A minibinder for a cyanobacterial iron-sulfur protein

The surface our binder covers is a stretch of cysteine-rich loop beside a short, acidic helix, with exposed nonpolar side chains between them. It belongs to a 2Fe-2S iron-sulfur cluster-binding protein from Cyanophyceae.

Here is the target: MSVNIKFVLPSGETFLLSGEEGESLLQLKQSYPSELNDLECACEGSLACSTCHVIVDKIHYPMTGEISDEENDMLDLAPKVTATSRLGCQVKLTKQLEGAIFTIPSNNRNTSLSSR

And here is the starting binder, 93 residues long: GITLEDIFREFRELEDNDDRENKEDFREFKERLKEFLKEFREEHRDFLRRFRRERRRGRPSPRERRTHLKFREEHRKMERLLKLLKRLLLRQR

Predicted starting complex, target first:
Amino acid sequence: MSVNIKFVLPSGETFLLSGEEGESLLQLKQSYPSELNDLECACEGSLACSTCHVIVDKIHYPMTGEISDEENDMLDLAPKVTATSRLGCQVKLTKQLEGAIFTIPSNNRNTSLSSR
Amino acid sequence: GITLEDIFREFRELEDNDDRENKEDFREFKERLKEFLKEFREEHRDFLRRFRRERRRGRPSPRERRTHLKFREEHRKMERLLKLLKRLLLRQR
């Protein structure tokens, strides 16, 4: 059963995408890699990083399922966390999420990693 | 314990051995980095959870704010390396 959801990118651009019940937002990113390029998912759902961070609209946030202690611990280190933040790899689509809006926080920090 | 400096040194050594035969070394390094990130978080779990509670109450001290910022900055550097490794491994497919 398909579920229609909307992503808001850091640019402000939006995409209405369709996924299947039971798919995580990580799996959705794999189906739409160009549209969801900003949803990095660098640790591939292993909870080693926060690069799948999304901000969920207030109406649908309670419908995204339980947040594990491990996810909360990871969110404690994430930039730009809000009261309705989740790690997308931990959010599975259900019919209750029909029409949900996921905002990808901007990654506009400069750091002095090897790229400098 | 392994330090952030040790991690970046290991990565630079892998970069210096610049041939396509290093792809499996980069994959193994990426897996070790993921485990290190989890261990980093576990090592500081009690502080992070206390800081979260104090932040909701508007009460963390300047020292606690500085410590939290330091942990976030260190974690973010490792995350950037993880993102770089993912891109390197995808481009070599």

The binder lays its second and third helices across the target's loop, E40 to T51, and helix, D69 to L77. All the structures are computed, and every outcome rests on how those modelled interfaces score, with nothing measured. Each round makes substitutions in the binder, starting from the best design so far.

We begin with F8W/K34L/R52F. F8 has no steady target contact, K34 lies against the target's C43 and A48 and forms a salt bridge with E44, and R52 engages its N72 and D76. The result is a large predicted loss. L34 keeps the packing without the charge, while W8 and F52 make no lasting contact. Lost charge pairing is a plausible cause, though we cannot single out one substitution.

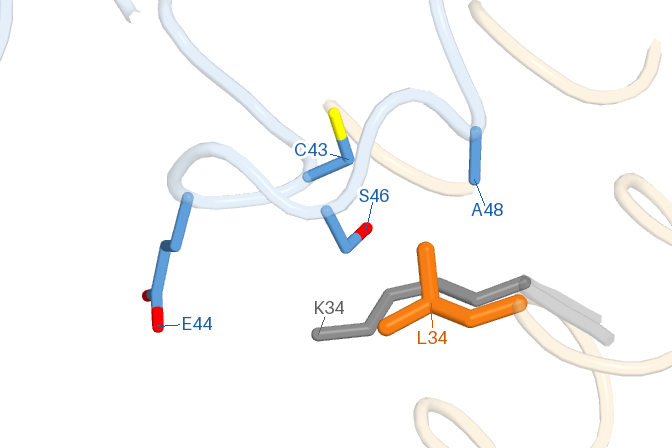
K34L beside target C43, E44, S46 and A48, with the old side chain gray, the new one orange and target residues blue. These views use one predicted model apiece and draw its polar contacts as dashes; the discussion ignores those that don't recur across predictions.

Round two tries F8M/E42G/L84N, all at positions without steady target contact. Predicted affinity holds level. The replacements stay off the target too, and although binder L82 loses its packing on the loop, that carries no evident cost.

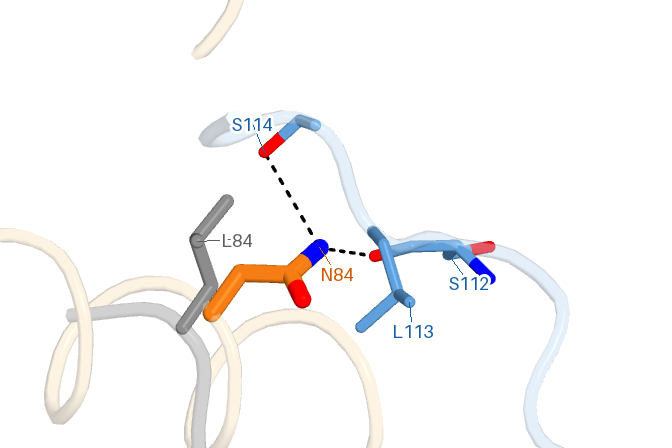
L84N with target S112, L113 and S114.

Next comes R49Q/R52L/R87K. These arginines pair with the target's D73, D76 and E40, respectively. The design ranks worse. L52 merely rests on D76, and Q49 and K87 lose steady contact. Giving up those salt bridges together probably hurts, despite a new one between binder R45 and target D69.

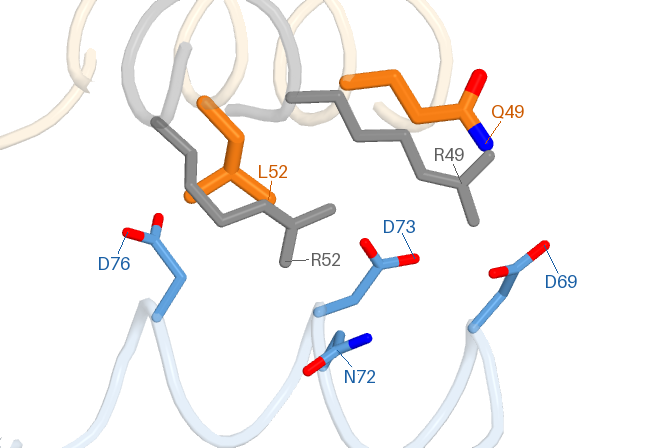
R52L and R49Q with target D69, N72, D73 and D76.

Round four is R41D. The arginine hydrogen-bonds to the backbone of target L47 and lies along D73, M74 and L77. This substitution is predicted to diminish binding. Aspartate only grazes the target. It seems too short to span loop and helix, cannot donate that hydrogen bond, and brings negative charge to an acidic surface.

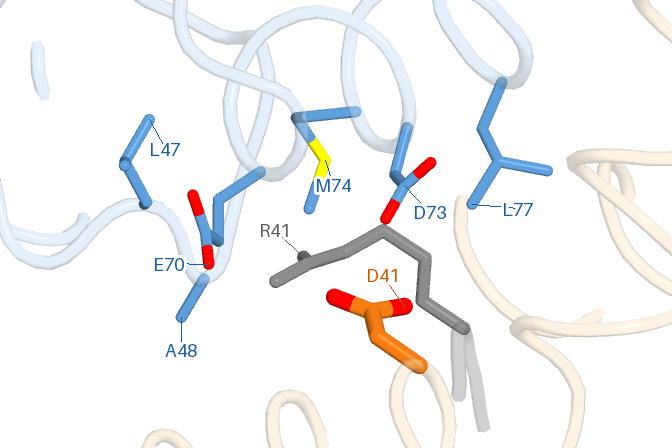
R41D with target L47, A48, E70, D73, M74 and L77.

Now take R80S, where the arginine rests against target T111. The ranking hardly moves. Serine makes no steady contact, so this touch on the target's tail appears dispensable.

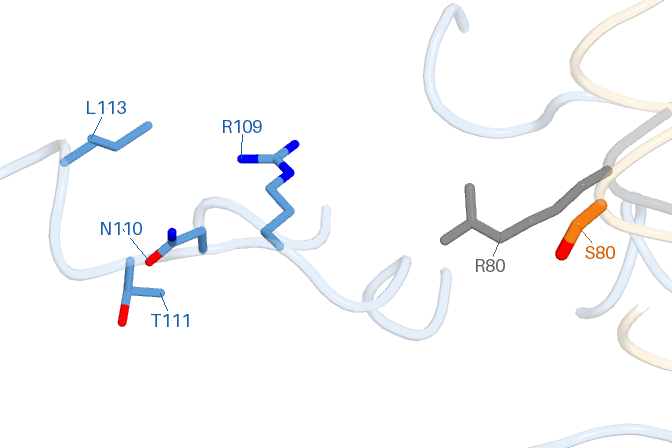
R80S with target R109, N110, T111 and L113.

Round six combines K30R/R41F/R72E. K30 bonds to the backbone of target A42 and pairs with E44, R41 spans loop and helix, and R72 leans on target L77. Predicted affinity falls. R30 keeps the salt bridge, E72 still meets L77, and F41 covers M74 and L77, but the backbone hydrogen bonds from positions 30 and 41 disappear. Together with R41D, this suggests position 41 needs a donor as well as bulk, though the other substitutions may contribute.

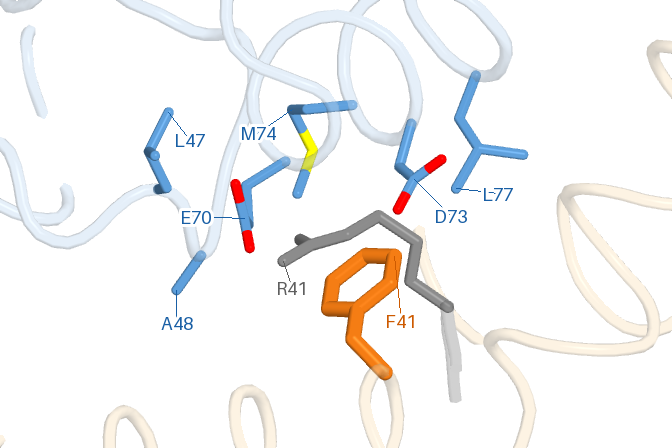
R41F with target L47, A48, E70, D73, M74 and L77.

In E42R/R52N/R72S, E42 starts without steady contact, R52 holds target N72 and D76, and R72 touches L77. There is no appreciable predicted change. R42 stays off the target and S72 only brushes L77, while N52 hydrogen-bonds to D76, perhaps standing in for the salt bridge.

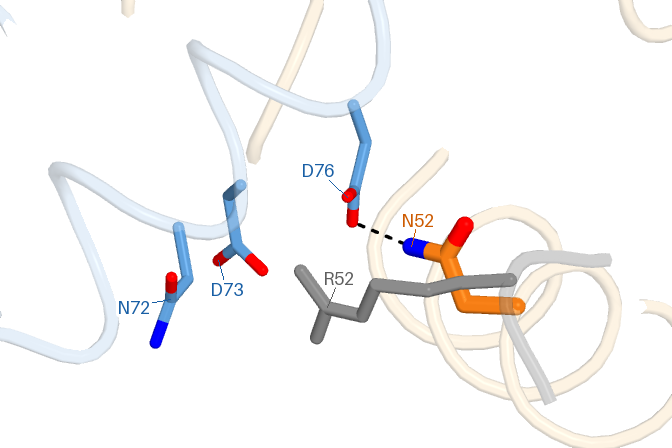
R52N with target N72, D73 and D76.

Round eight makes R52T alone, again replacing the link to target N72 and D76. It ranks about the same. Threonine simply sits against D76, so the salt bridge is apparently optional, and its loss alone is unlikely to explain rounds one and three.

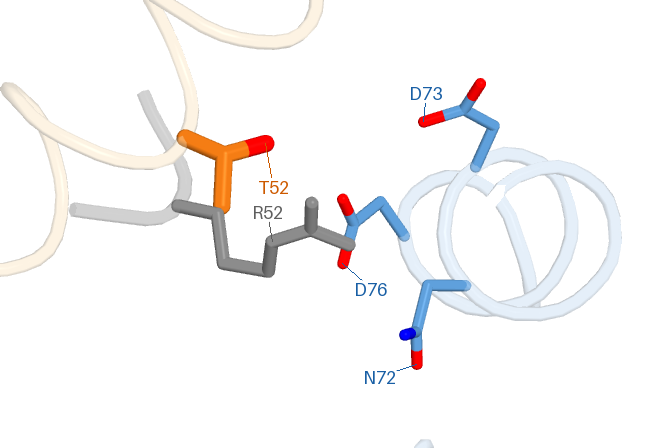
R52T with target N72, D73 and D76.

We turn to K86H. The lysine bonds to the backbone of target E40 and touches A42. This design is predicted to bind more tightly and becomes the best design so far. Histidine gives up the hydrogen bond and packs against A42 and E44. Its compact ring may fit this edge of the loop better than a flexible lysine does.

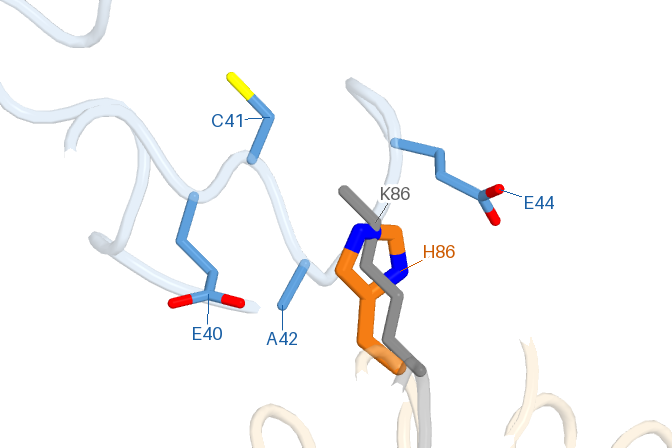
K86H with target E40, C41, A42 and E44.

With H86 in place, we try R80D, where the arginine now only skims target N110. Predicted binding is essentially unchanged. Aspartate finds no steady partner, consistent with a peripheral position that tolerates either charge.

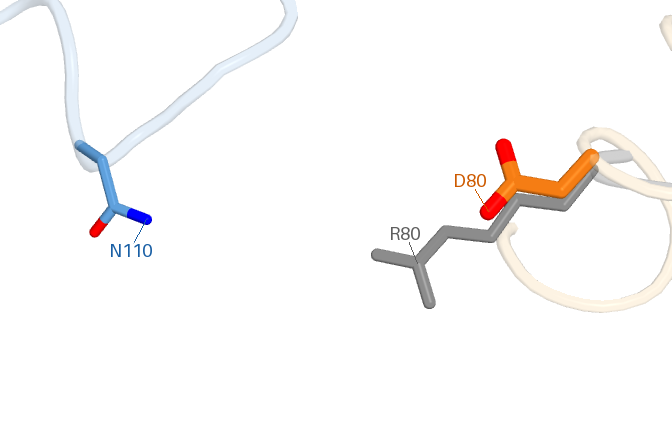
R80D with target N110.

Round eleven is L4F, at a first-helix position with no steady target contact. The design ranks level with the best so far. Phenylalanine is no more involved with the target than leucine was.

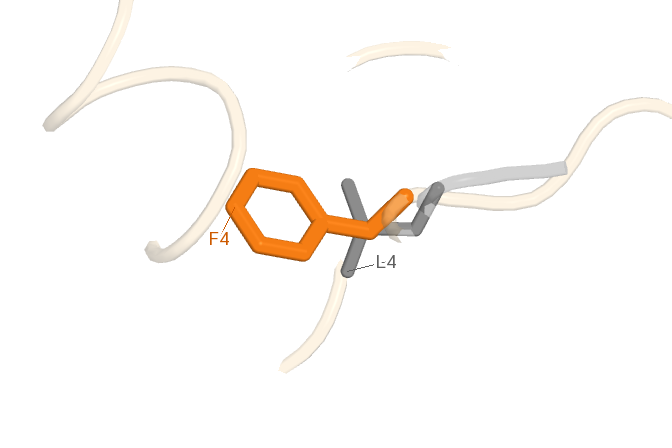
L4F, with no target residue close enough to draw.

F11Y alters another first-helix residue that makes no lasting contact. We see neither a predicted gain nor a loss, and the added hydroxyl finds no target partner.

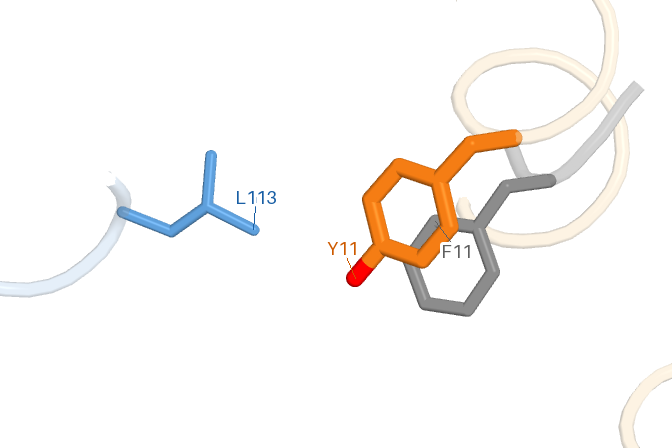
F11Y with target L113.

Round thirteen brings L48R/R80E/R87E. L48 packs against target L77, R80 skims N110, and R87 pairs with E40. The combination is predicted to bind more weakly. R48 keeps L77 and pairs with D73, but binder R52 loses its hold on N72 and D73. E80 only grazes target R109, and E87 now faces E40 with the same charge. That repulsion is a reasonable suspect, although it is not tested alone.

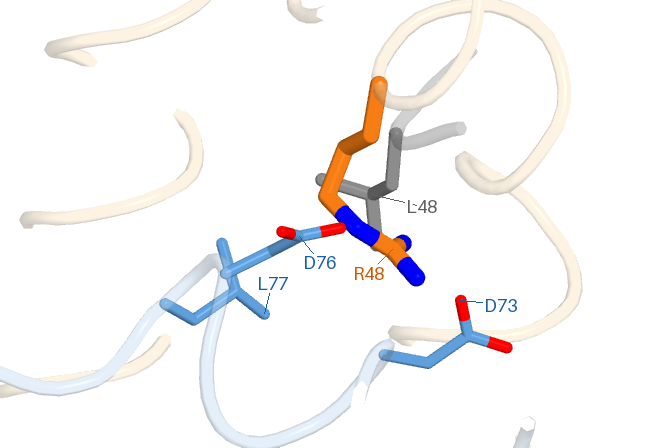
L48R with target D73, D76 and L77.

Then we have L37M/K38L/R80D. L37 and K38 both touch target A48, K38 also packs on S46 and bonds to its backbone, and R80 skims N110. Predicted affinity rises, and this is the new best design so far. M37 and L38 both settle against A48, while D80 just brushes R109. Binder H75 and H86 gain hydrogen bonds to the backbones of target A48 and E40. Since R80D was neutral alone, a better nonpolar fit around A48 is the likelier explanation, but we cannot separate M37 from L38.

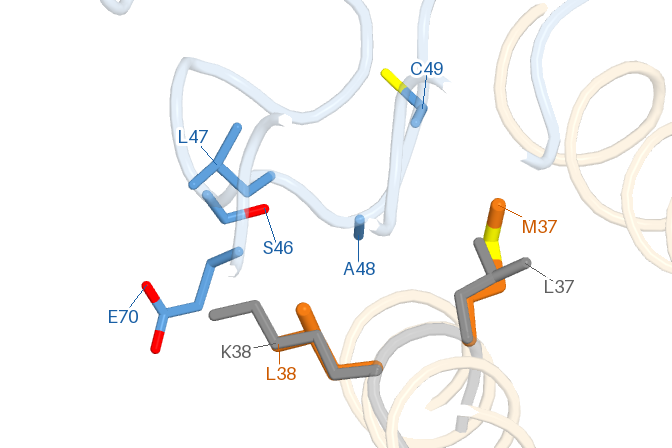
K38L and L37M with target S46, L47, A48, C49 and E70.

On that new background comes E24R, at a position without steady target contact. The ranking stays put. Arginine makes no contact either, so the reversed charge is probably too remote to matter.

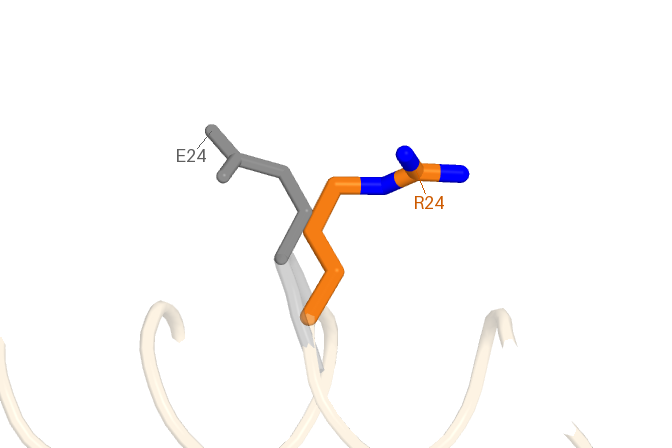
E24R, with no target residue close enough to draw.

Round sixteen is K30W/R72K/L85I. K30 engages the target's A42 backbone and E44, R72 leans on L77, and L85 has no steady contact. Predicted affinity is much as before. W30 keeps the backbone bond and covers C43 and E44, K72 still meets L77, and I85 stays clear. Both K30's and K34's salt bridges to E44 vanish, but the tryptophan's packing and a new hydrogen bond from H86 to E44 may compensate.

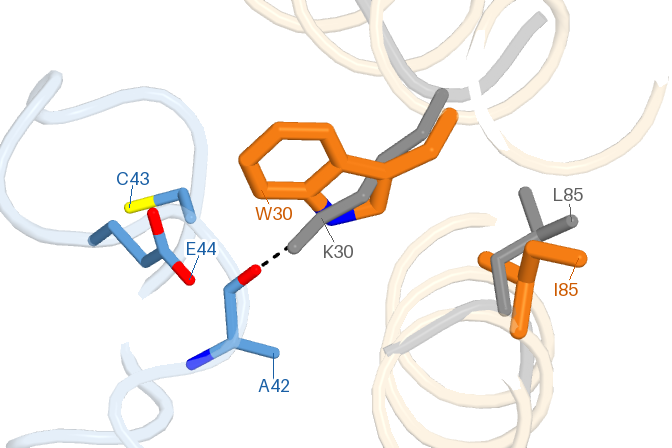
K30W and L85I with target A42, C43 and E44.

F11Y returns on the current background, where F11 still has no steady contact. Once more it makes no real predicted difference, and tyrosine remains outside the interface.

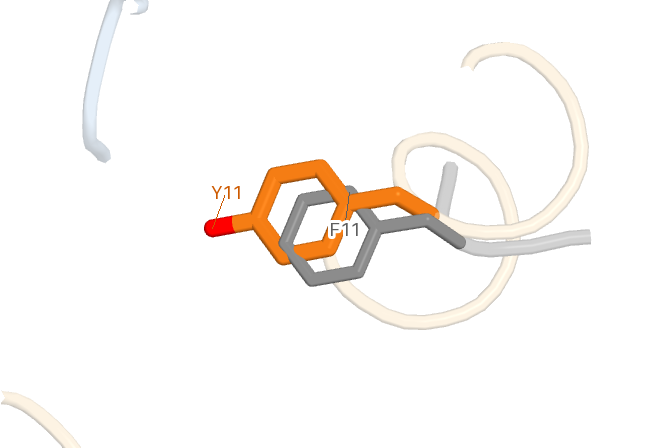
F11Y, with no target residue close enough to draw.

Round eighteen is K34E/R52L/E79L. K34 touches target C43 and A48 and pairs with E44. R52 engages N72, D73 and D76, and E79 lies along C49 to T51, hydrogen-bonding to the side chain and backbone of S50. Predicted affinity falls sharply. E34 keeps its packing but puts an acid near E44, L52 retains only a touch on D76, and L79 only on C49. Stripping polar contacts from both loop and helix probably accounts for it.

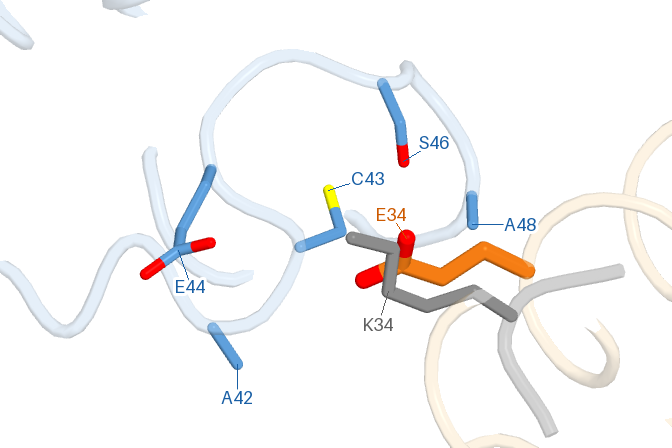
K34E with target A42, C43, E44, S46 and A48.

The best design overall is the one from round fourteen. It carries L37M/K38L/R80D/K86H and is predicted to bind far more tightly than the start.

Its sequence is: GITLEDIFREFRELEDNDDRENKEDFREFKERLKEFMLEFREEHRDFLRRFRRERRRGRPSPRERRTHLKFREEHRKMEDLLKLLHRLLLRQR

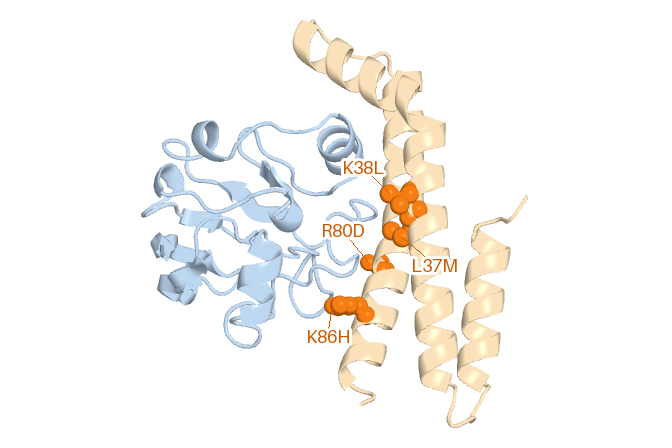
The whole final complex, with the target pale blue, the binder pale orange and the side chains that differ from the start as orange spheres.

So what does this target want? The predictions favor a long hydrogen-bond donor at binder position 41, where arginine reaches the target's L47 backbone while covering M74 and L77. They favor histidine at 86, against target A42, and the nonpolar pair M37 and L38 over target A48. Binder F40, L48 and H75 also cover L77, though their individual worth is untested.

Around that center, the predictions lean toward polar partners: binder K34 for target E44, R49 for D73, R87 for E40, and E79 for S50. That evidence comes from combined substitutions, so it is less certain. Position 30 can take tryptophan, 52 accepts small polar residues, and 72, 80 and the tested first-helix sites look permissive. What the predictions discourage is an acid at 41, probably also at 34 or 87, and trading several polar contacts for nonpolar side chains at once.